# Side-chain swaps in a minibinder against a DUF7662 domain-containing protein

The target was a DUF7662 domain-containing protein from Caulobacteraceae.

Target sequence: MAKYAPLASFLRRQKRAEVDLTFRDIERIVGGILPKAAAVDGWWRSDPSGPVMPQHIAFADAGFVAEPQTRAETVHFVRLDPARSISDAEKAEDRSGTS

Starting binder, 90 residues: SEEEEEELRAEKMFLIKKGILIFMMKSLKKALEEGEFSEEFRRKYRRLRRVFRKIIKIGEKNPKEALIRMRKFFQDLYILVEEVEEEEEQ

This is the structural model for those sequences.
């Protein structure tokens, strides 16, 4: 992963579940300028019907999903967290509500 | 125990990444069916799909091992997809 490998490595080193980075922060980390397409949310998020792009693979490999705020030129990265996805308390409430 | 909790986390993380990769592989397959790609690219895709199926089978019994293999698989997939993007840029 040449272009976005430094960003994936940076995210993998983070211990917090959520990381906020500006576009400028990301450009500094990757050592290059973000393309104009990065101004649109779709460039950061994989779309089920859209093409798979290198940045999407880098985020998934690092264990993060990107939540862009392109008007603010920031991205909120959230760690793929099994505990956050399946909370015991949320599961217990769901089971009592549906069973 | 801490070991049982770690094994459960690995299993859940494997299932999450499996789902992401299934989606990515299906999107790439659709692109290959609709677009013009070299035979070399198609051979690389087929090799990756074969590796992916093996990783999923391994993860049914050993999620931690599958996750280790997934790290290389993500890198190989990245290289393939980046090659396509670079060709379109030129």
């Amino acid at each position: 992963m040449a272009k976005y490998a430094p960003l994936a490595s940076f995210l993998r080193r983070q211990k917090r579940a959520e990381v906020d980075l500006t576009f400028r922060d990301i450009e500094r980390i990757v050592g290059g300028i973000l393309p104009k397409a990065a101004a649109v949310d779709g460039w950061w998020r994989s779309d089920p019907s859209g093409p798979v792009m290198p940045q999407h693979i880098a985020f998934a490999d690092a264990g993060f999903v990107a939540e862009p705020q392109t008007r603010a030129e920031t991205v909120h990265f959230v760690r793929l967290d099994p505990a956050r996805s399946i909370s015991d308390a949320e599961k217990a409430e769901d089971r009592s509500g549906t069973s | 125990s801490e070991e049982e909790e770690e094994e459960l986390r690995a299993e859940k993380m494997f299932l999450i990444k499996k789902g992401i990769l299934i989606f990515m592989m299906k999107s790439l397959k659709k692109a290959l069916e609709e677009g013009e790609f070299s035979e070399e690219f198609r051979r690389k895709y087929r090799r990756l799909r074969r590796v992916f199926r093996k990783i999923i089978k391994i993860g049914e019994k050993n999620p931690k091992e599958a996750l280790i293999r997934m790290r290389k698989f993500f890198q190989d997939l990245y290289i393939l997809v980046e090659e396509v993007e670079e060709e379109e840029e030129q």

All structures were computer-generated, and every effect on binding was predicted from them rather than measured.

(1) The first variant carried Ile20→Tyr in helix 1 of the binder, where isoleucine rested against target Ala60. The swap was predicted to weaken binding greatly, and the starting design remained the parent. Tyrosine still reached Ala60, while binder Ser27 gained contact with target Val52 and binder Glu82 lost target Pro54. The larger ring may have disturbed how the helices were seated.

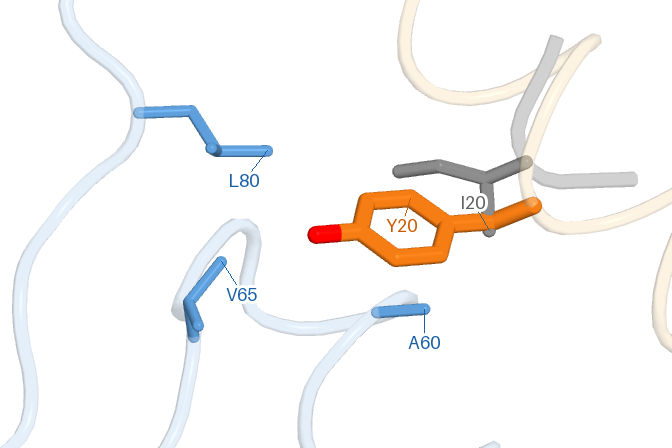
Ile20→Tyr near target Ala60, Val65 and Leu80, with the old side chain gray, the new one orange and target residues blue. Dashes in these pictures mark polar contacts in a single prediction; the text counts only contacts that most of the models share.

(2) Lys12→Gly/Phe74→Asn replaced a helix 1 lysine that touched target Pro82 and a helix 3 ring that covered target Ile57, Ala60 and Asp61. The model indicated a much weaker interface, and the parent was kept. No reliable bound arrangement emerged. Glycine can destabilize a helix and asparagine offers little nonpolar surface, so either swap could have been responsible.

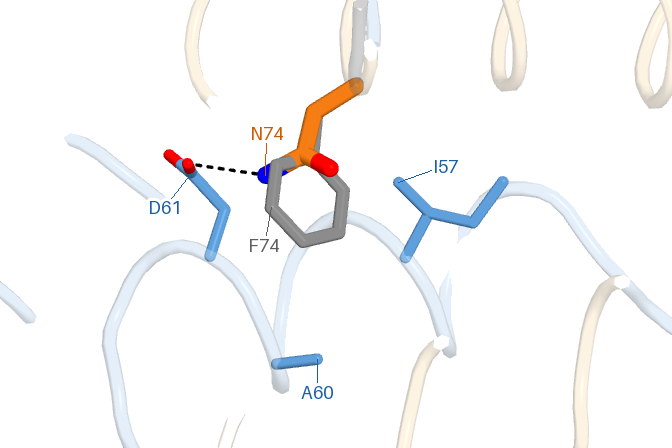
Phe74→Asn beside target Ile57, Ala60 and Asp61.

(3) Met13→Phe/Val81→Leu altered two nonpolar contacts: Met13 in helix 1 met target Leu80, and Val81 in helix 3 nestled among target Val52, Met53, Pro54 and Ile57. Predicted affinity was flagged as sharply down, and the pair was dropped. The binder could not be placed with confidence. Both replacements were hydrophobic but larger, which suggested crowding at one or both sites.

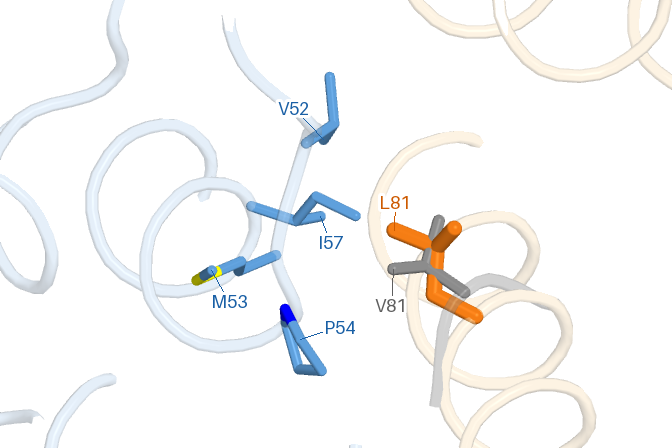
Val81→Leu, laid onto the parent's pose, with target Val52, Met53, Pro54 and Ile57.

(4) Ser27→Phe/Phe74→Ala added a ring in helix 1, where serine grazed target Gly50 and Val52, and removed the ring lying on target Ile57, Ala60 and Asp61. With these swaps, computed binding came out far weaker than for the parent, which was retained. The binding geometry was uncertain, and the effect of added bulk at position 27 could not be separated from that of lost packing at position 74.

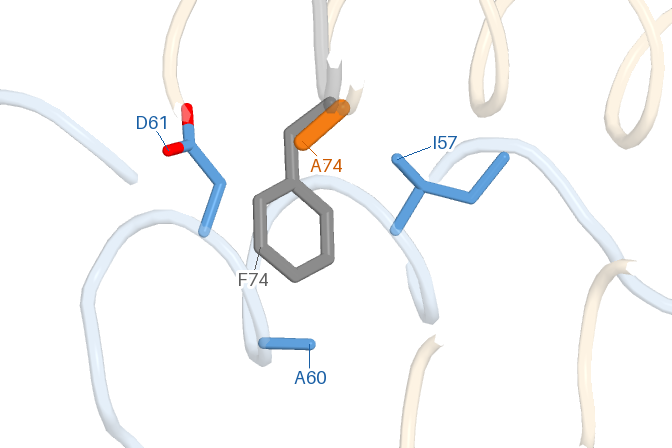
Phe74→Ala, laid onto the parent's pose, with target Ile57, Ala60 and Asp61.

(5) Met24→Phe changed a helix 1 residue that lay against target Val52, His56 and Ile57. Introducing it left predicted affinity about unchanged, so methionine stayed. Phenylalanine held the same partners and added target Ala60, while binder Ser27 packed against target Val52 and hydrogen-bonded to its backbone. This patch apparently accepted either a flexible or an aromatic hydrophobic side chain, with no clear benefit from the extra contacts.

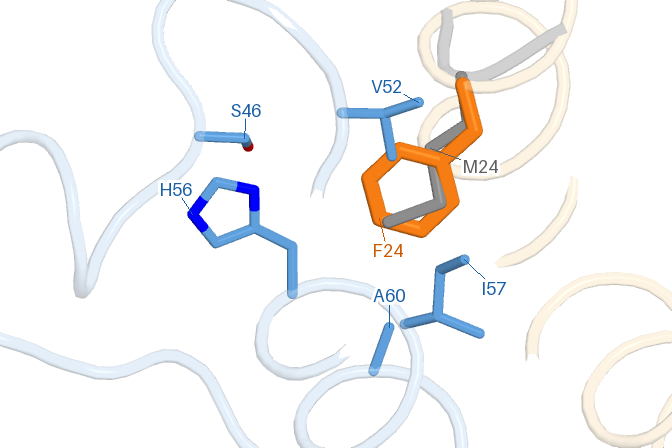
Met24→Phe among target Ser46, Val52, His56, Ile57 and Ala60.

(6) Arg9→Ile replaced an arginine early in helix 1 that had no persistent contact with the target. The swap severely weakened predicted binding and was discarded. The model found no dependable placement for the variant. The parent's contacts did not explain this, although exchanging a charged side chain for a β-branched, nonpolar one might have affected the helix or its surface.

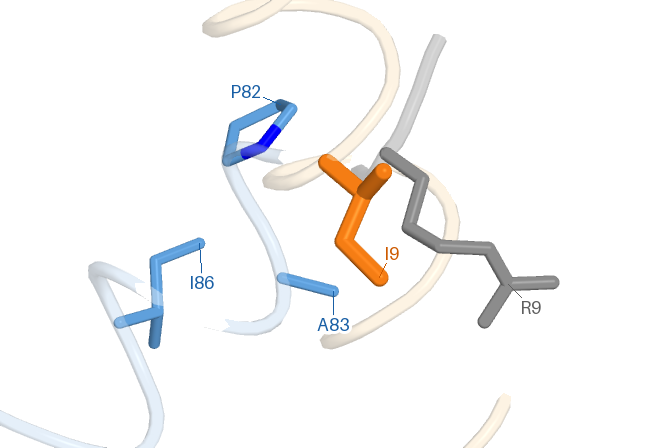
Arg9→Ile with target Pro82, Ala83 and Ile86.

(7) Ser27→Met/Tyr78→Leu changed the serine bordering target Gly50 and Val52, along with a helix 3 tyrosine that touched target Met1, Tyr4, Pro54 and Ile57 and hydrogen-bonded to the backbone of target Lys3. According to the model, the interface was far weaker, and the parent stood. New contacts could not be assigned reliably. Methionine may have been too long to sit beside the target loop, but its effect was not isolated.

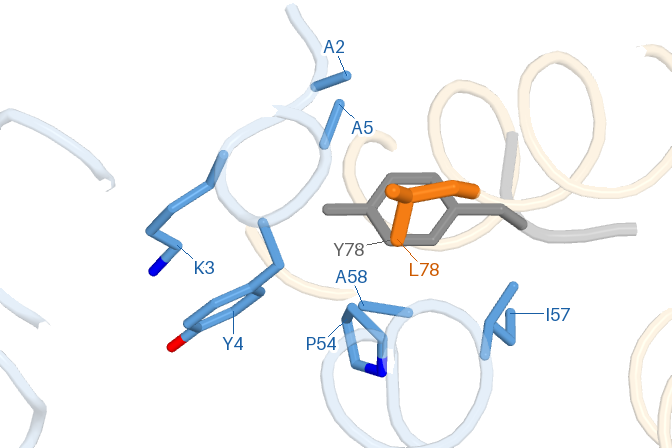
Tyr78→Leu with target Lys3, Tyr4, Pro54, Ile57 and neighboring residues.

(8) Phe23→Arg replaced a helix 1 ring that leaned on target Asp47 and Pro48. Predicted affinity registered as up, and this variant became the parent. Arginine kept the Pro48 contact and hydrogen-bonded to target Ser46, while binder Ser27 gained a hydrogen bond to the backbone of target Val52. A long hydrogen-bond donor probably suited this polar stretch better than a phenyl ring did.

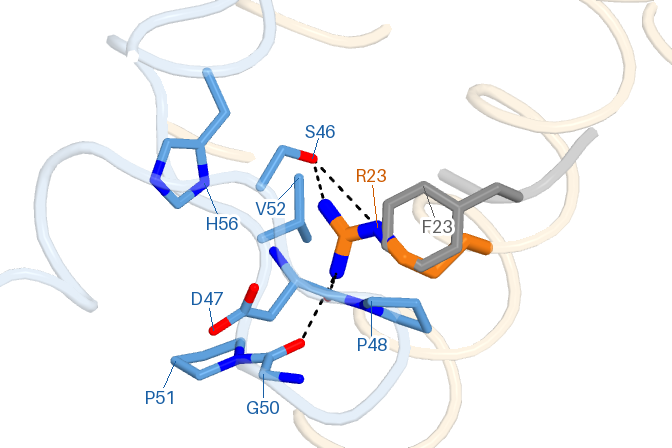
Phe23→Arg with target Ser46, Asp47, Pro48, Val52 and neighboring residues.

(9) Arg23→Lys exchanged the arginine contacting target Ser46 and Pro48 for another positive residue. With lysine, modelled binding came out far weaker than for the parent, so Arg23 was kept. Lysine hydrogen-bonded to the backbone of target Asp47, Pro48 and Gly50 and touched Val52, but the binder shifted. Binder Ser27 lost its bonds to target Gly50 and Val52, and binder Met24 lost target His56. Charge alone seemed insufficient, and arginine's reach and shape may have mattered.

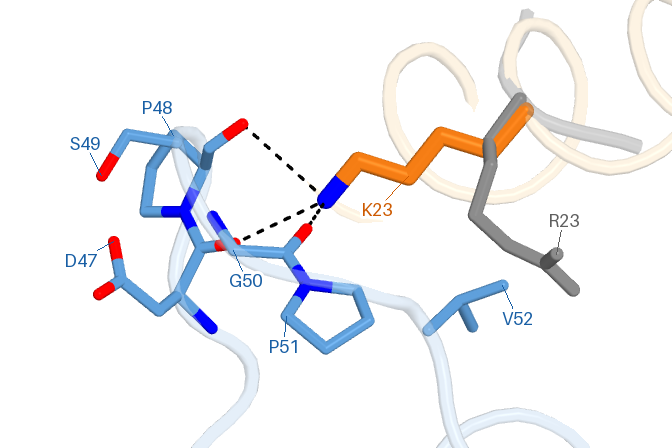
Arg23→Lys, with the parent laid onto the new pose, beside target Asp47 through Val52.

(10) Ser27→Leu removed a serine that touched target Val52 and hydrogen-bonded to the backbone of target Gly50 and Val52. Introducing leucine greatly decreased the expected affinity, and the swap was rejected. No trustworthy complex was obtained. Leucine is bulkier and has no hydroxyl, so this single swap suggested that the loop favored a small polar partner.

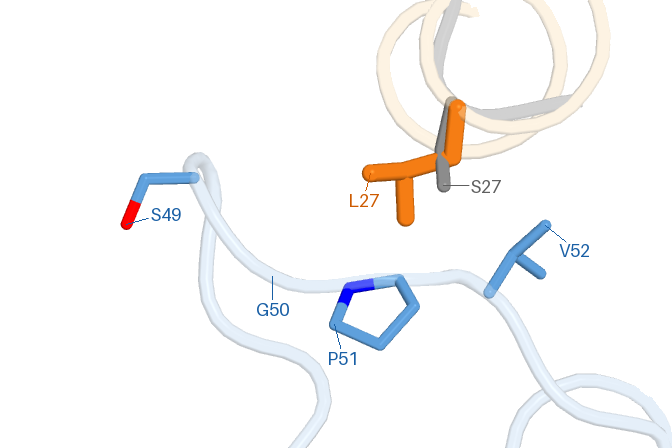
Ser27→Leu, laid onto the parent's pose, with target Ser49, Gly50, Pro51 and Val52.

(11) Arg9→Met changed an arginine that, in this parent, touched target Ala83. The swap was predicted to weaken binding substantially, and arginine stayed. The binder's position was left unresolved. Because methionine is unbranched and favors helices, β-branching alone was an unlikely explanation for the losses at this site. The missing charged group fitted both replacements better.

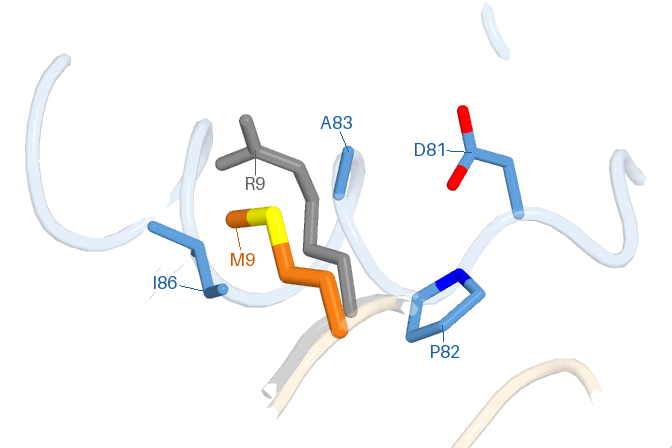
Arg9→Met, laid onto the parent's pose, with target Asp81, Pro82, Ala83 and Ile86.

(12) Tyr78→Arg put a charge where tyrosine lay against target Met1, Pro54 and Ile57. The model reported a much weaker interface, and the parent was unchanged. Arginine only brushed Met1, and the binder moved. Its Arg9 and Lys12 met target Leu80, but its Met24 lost target Val52 and His56, and its Ser27 lost the bond to target Gly50. A long, charged side chain probably fitted this largely nonpolar patch poorly.

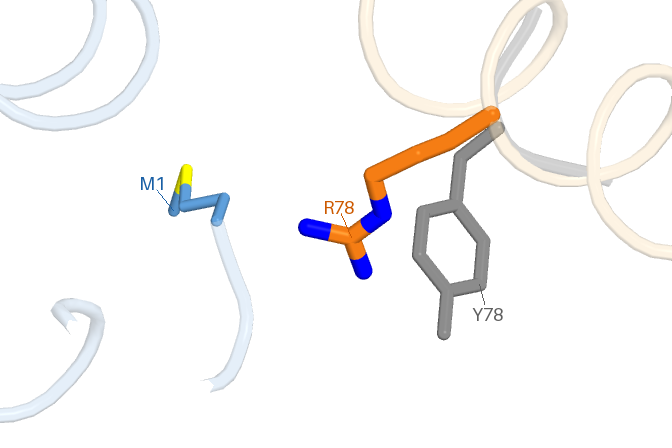
Tyr78→Arg, with the parent laid onto the new pose, near target Met1.

(13) Leu77→Met/Tyr78→Arg combined the same tyrosine swap with a change to its helix 3 neighbor, which touched target Ile57. Computed affinity was marked as steeply down, and neither swap was kept. In a shifted pose, Arg78 touched target Met1 and formed a salt bridge with target Asp61, while Met77 had no lasting contact. Binder Met24 again lost target Val52 and His56. The salt bridge apparently could not offset the disrupted packing.

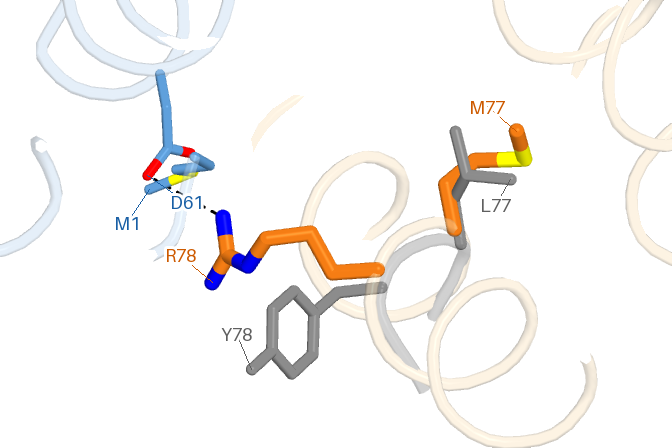
Leu77→Met/Tyr78→Arg, with the parent laid onto the new pose, near target Met1 and Asp61.

(14) Lys30→Arg replaced a helix 1 lysine that had no consistent partner on the target. With arginine, predicted binding came out stronger than for the parent, and the variant, carrying Arg23 and Arg30, took its place. Arg30 hydrogen-bonded to the backbone of target Ser49 and Gly50. Its longer reach and broad guanidinium group probably let it engage loop carbonyls that lysine had not held.

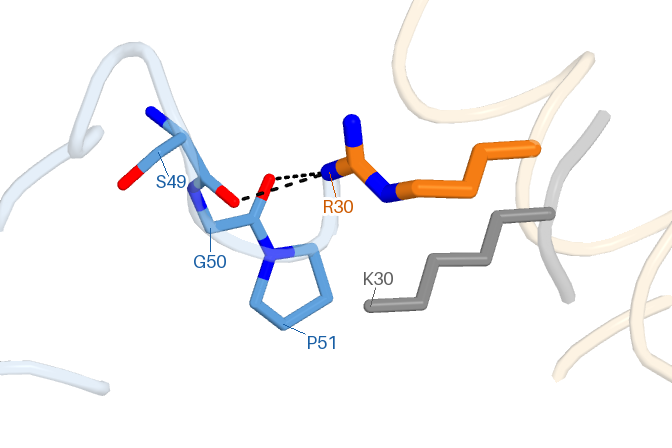
Lys30→Arg beside target Ser49, Gly50 and Pro51.

(15) Leu28→Met/Glu82→Tyr changed a helix 1 leucine that skimmed target Val52 and a helix 3 glutamate that rested on target Pro54. Introducing the pair decreased predicted affinity by a wide margin, and it was set aside. Met28 packed against Val52, and Tyr82 against target Lys3 and Pro54. However, binder Ser27 lost its packing with Val52, and binder Arg30 lost its bond to target Ser49. Either swap may have loosened the hold on the loop.

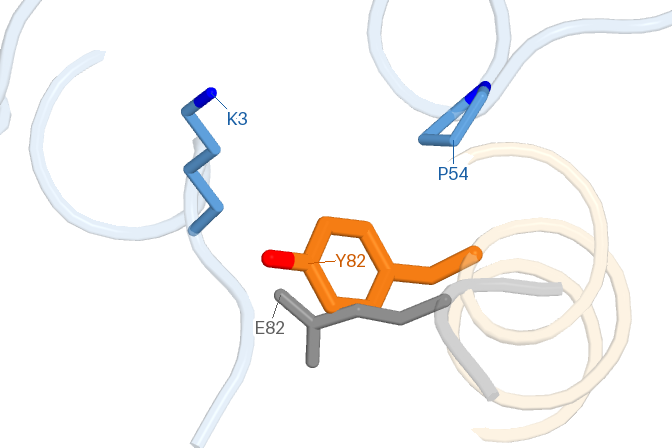
Glu82→Tyr with target Lys3 and Pro54.

(16) Arg9→Phe placed a ring where arginine now touched target Pro82. The swap greatly weakened modelled binding and was not carried forward. The model did not settle on a credible complex. Branched, flexible and aromatic nonpolar residues had all fared poorly here, suggesting a need for charge or polarity that arginine's sparse contacts did not explain.

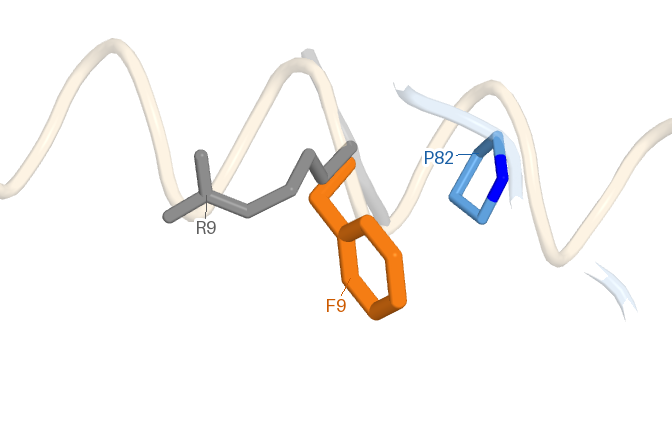
Arg9→Phe, laid onto the parent's pose, beside target Pro82.

(17) Ser27→Ala/Leu77→Phe replaced the serine bonded to the backbone of target Gly50 and Val52 and enlarged the residue touching target Ile57. The model judged the interface far weaker, and the parent was retained. The variant's placement was unreliable. Alanine was unlikely to crowd the loop, so the result was consistent with a role for the serine hydroxyl, although the ring at position 77 could also have caused the loss.

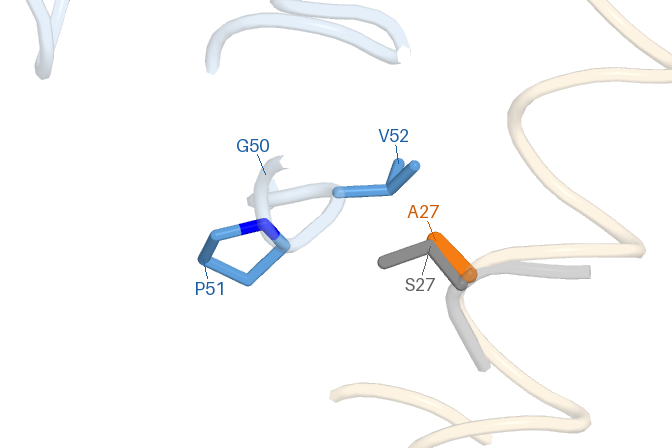
Ser27→Ala beside target Gly50, Pro51 and Val52.

(18) Lys17→Tyr/Tyr78→Phe changed a helix 1 lysine in light contact with target Ala60 and Asp61, and took the hydroxyl off the ring touching target Met1, Tyr4, Pro54 and Ile57. The affinity prediction was sharply down, and both swaps were dropped. No bound geometry could be trusted. Losing a positive charge near Asp61 was one plausible cause, but the two effects could not be separated.

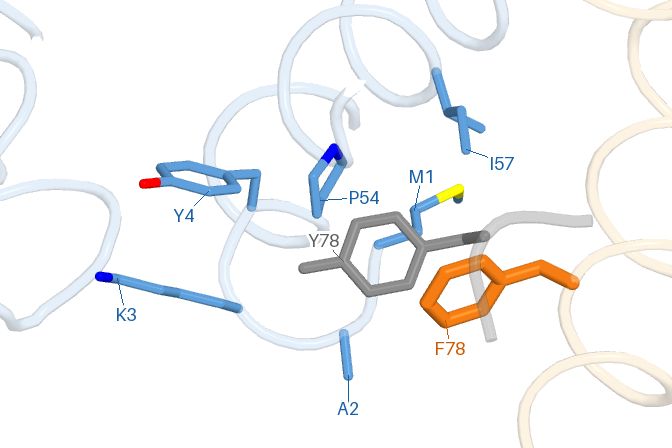
Tyr78→Phe with target Met1 through Tyr4, Pro54 and Ile57.

(19) Tyr78→Ala/Glu85→Gln removed the ring contacting target Met1, Tyr4, Pro54 and Ile57 and neutralized a helix 3 glutamate lying on Pro54. Introducing these swaps increased predicted affinity, and both were kept. Ala78 touched only Ile57, and Gln85 stayed on Pro54. Binder Ile79 and Glu82 gained target Ala2 and binder Ile20 gained target Ala60, while binder Ile16 lost target Leu80 and Pro82. The smaller residue may have let the target's N-terminus approach helix 3, although neither swap could be credited alone.

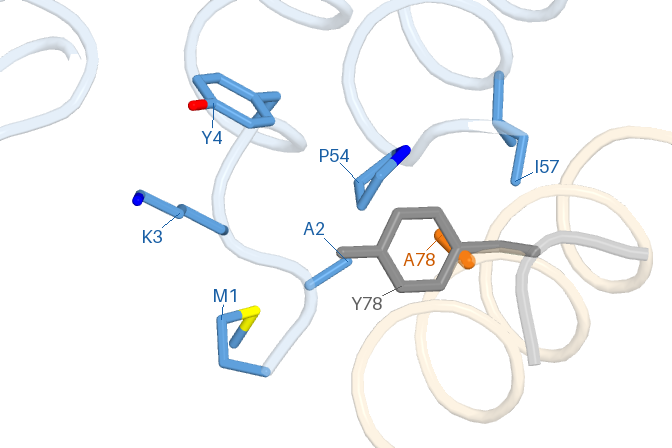
Tyr78→Ala with target Met1 through Tyr4, Pro54 and Ile57.

The best design overall was variant 19, which carried Phe23→Arg/Lys30→Arg/Tyr78→Ala/Glu85→Gln. It was predicted to bind far better than the starting design, and its interface was modelled with confidence.

Final sequence: SEEEEEELRAEKMFLIKKGILIRMMKSLKRALEEGEFSEEFRRKYRRLRRVFRKIIKIGEKNPKEALIRMRKFFQDLAILVEEVQEEEEQ

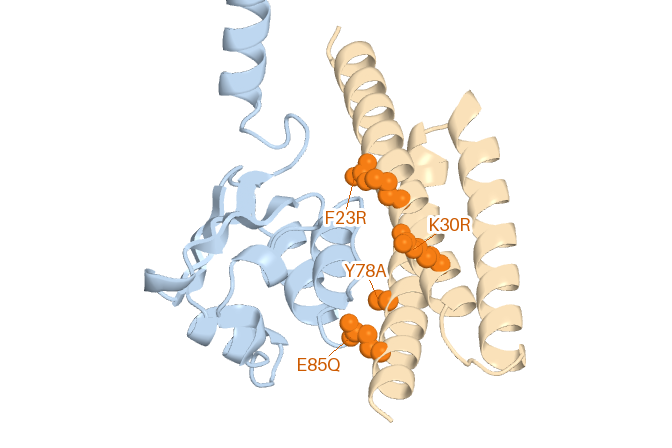
The final complex, with the target pale blue, the binder pale orange and the side chains that differ from the start as orange spheres.

The predictions favored a nonpolar binder face over target Val52, Pro54, Ile57 and Ala60, supplied by Ile20 and Met24 in helix 1 and Phe74, Leu77 and Val81 in helix 3. Position 24 accepted methionine or phenylalanine, whereas position 20 strongly preferred isoleucine to tyrosine. Alanine at 78 was favored together with glutamine at 85. Around this core in the final model, binder Met13 touched target Leu80, and binder Lys17 and Glu82 hydrogen-bonded to the backbone of target Asp61 and Lys3, respectively. Binder Arg71 formed a salt bridge with Asp61, despite lying near the like charge of target Arg12.

Along the target stretch from Ser46 to Val52, the predictions favored hydrogen-bond donors on the binder: a small serine at 27 and arginines at 23 and 30. Each arginine helped when introduced, but neither appeared among the final model's steady contacts, so their exact bonds were less certain than those of Ser27.

The changes predicted to be worth avoiding were nonpolar residues at binder position 9, tyrosine at 20, lysine in place of Arg23, leucine at 27 and arginine at 78. Swaps at 74, 77 and 81 were disfavored only in pairs, which left their individual tolerance open. Overall, the predictions favored keeping the nonpolar core seated and Ser27 against the target loop over gaining new contacts at their expense.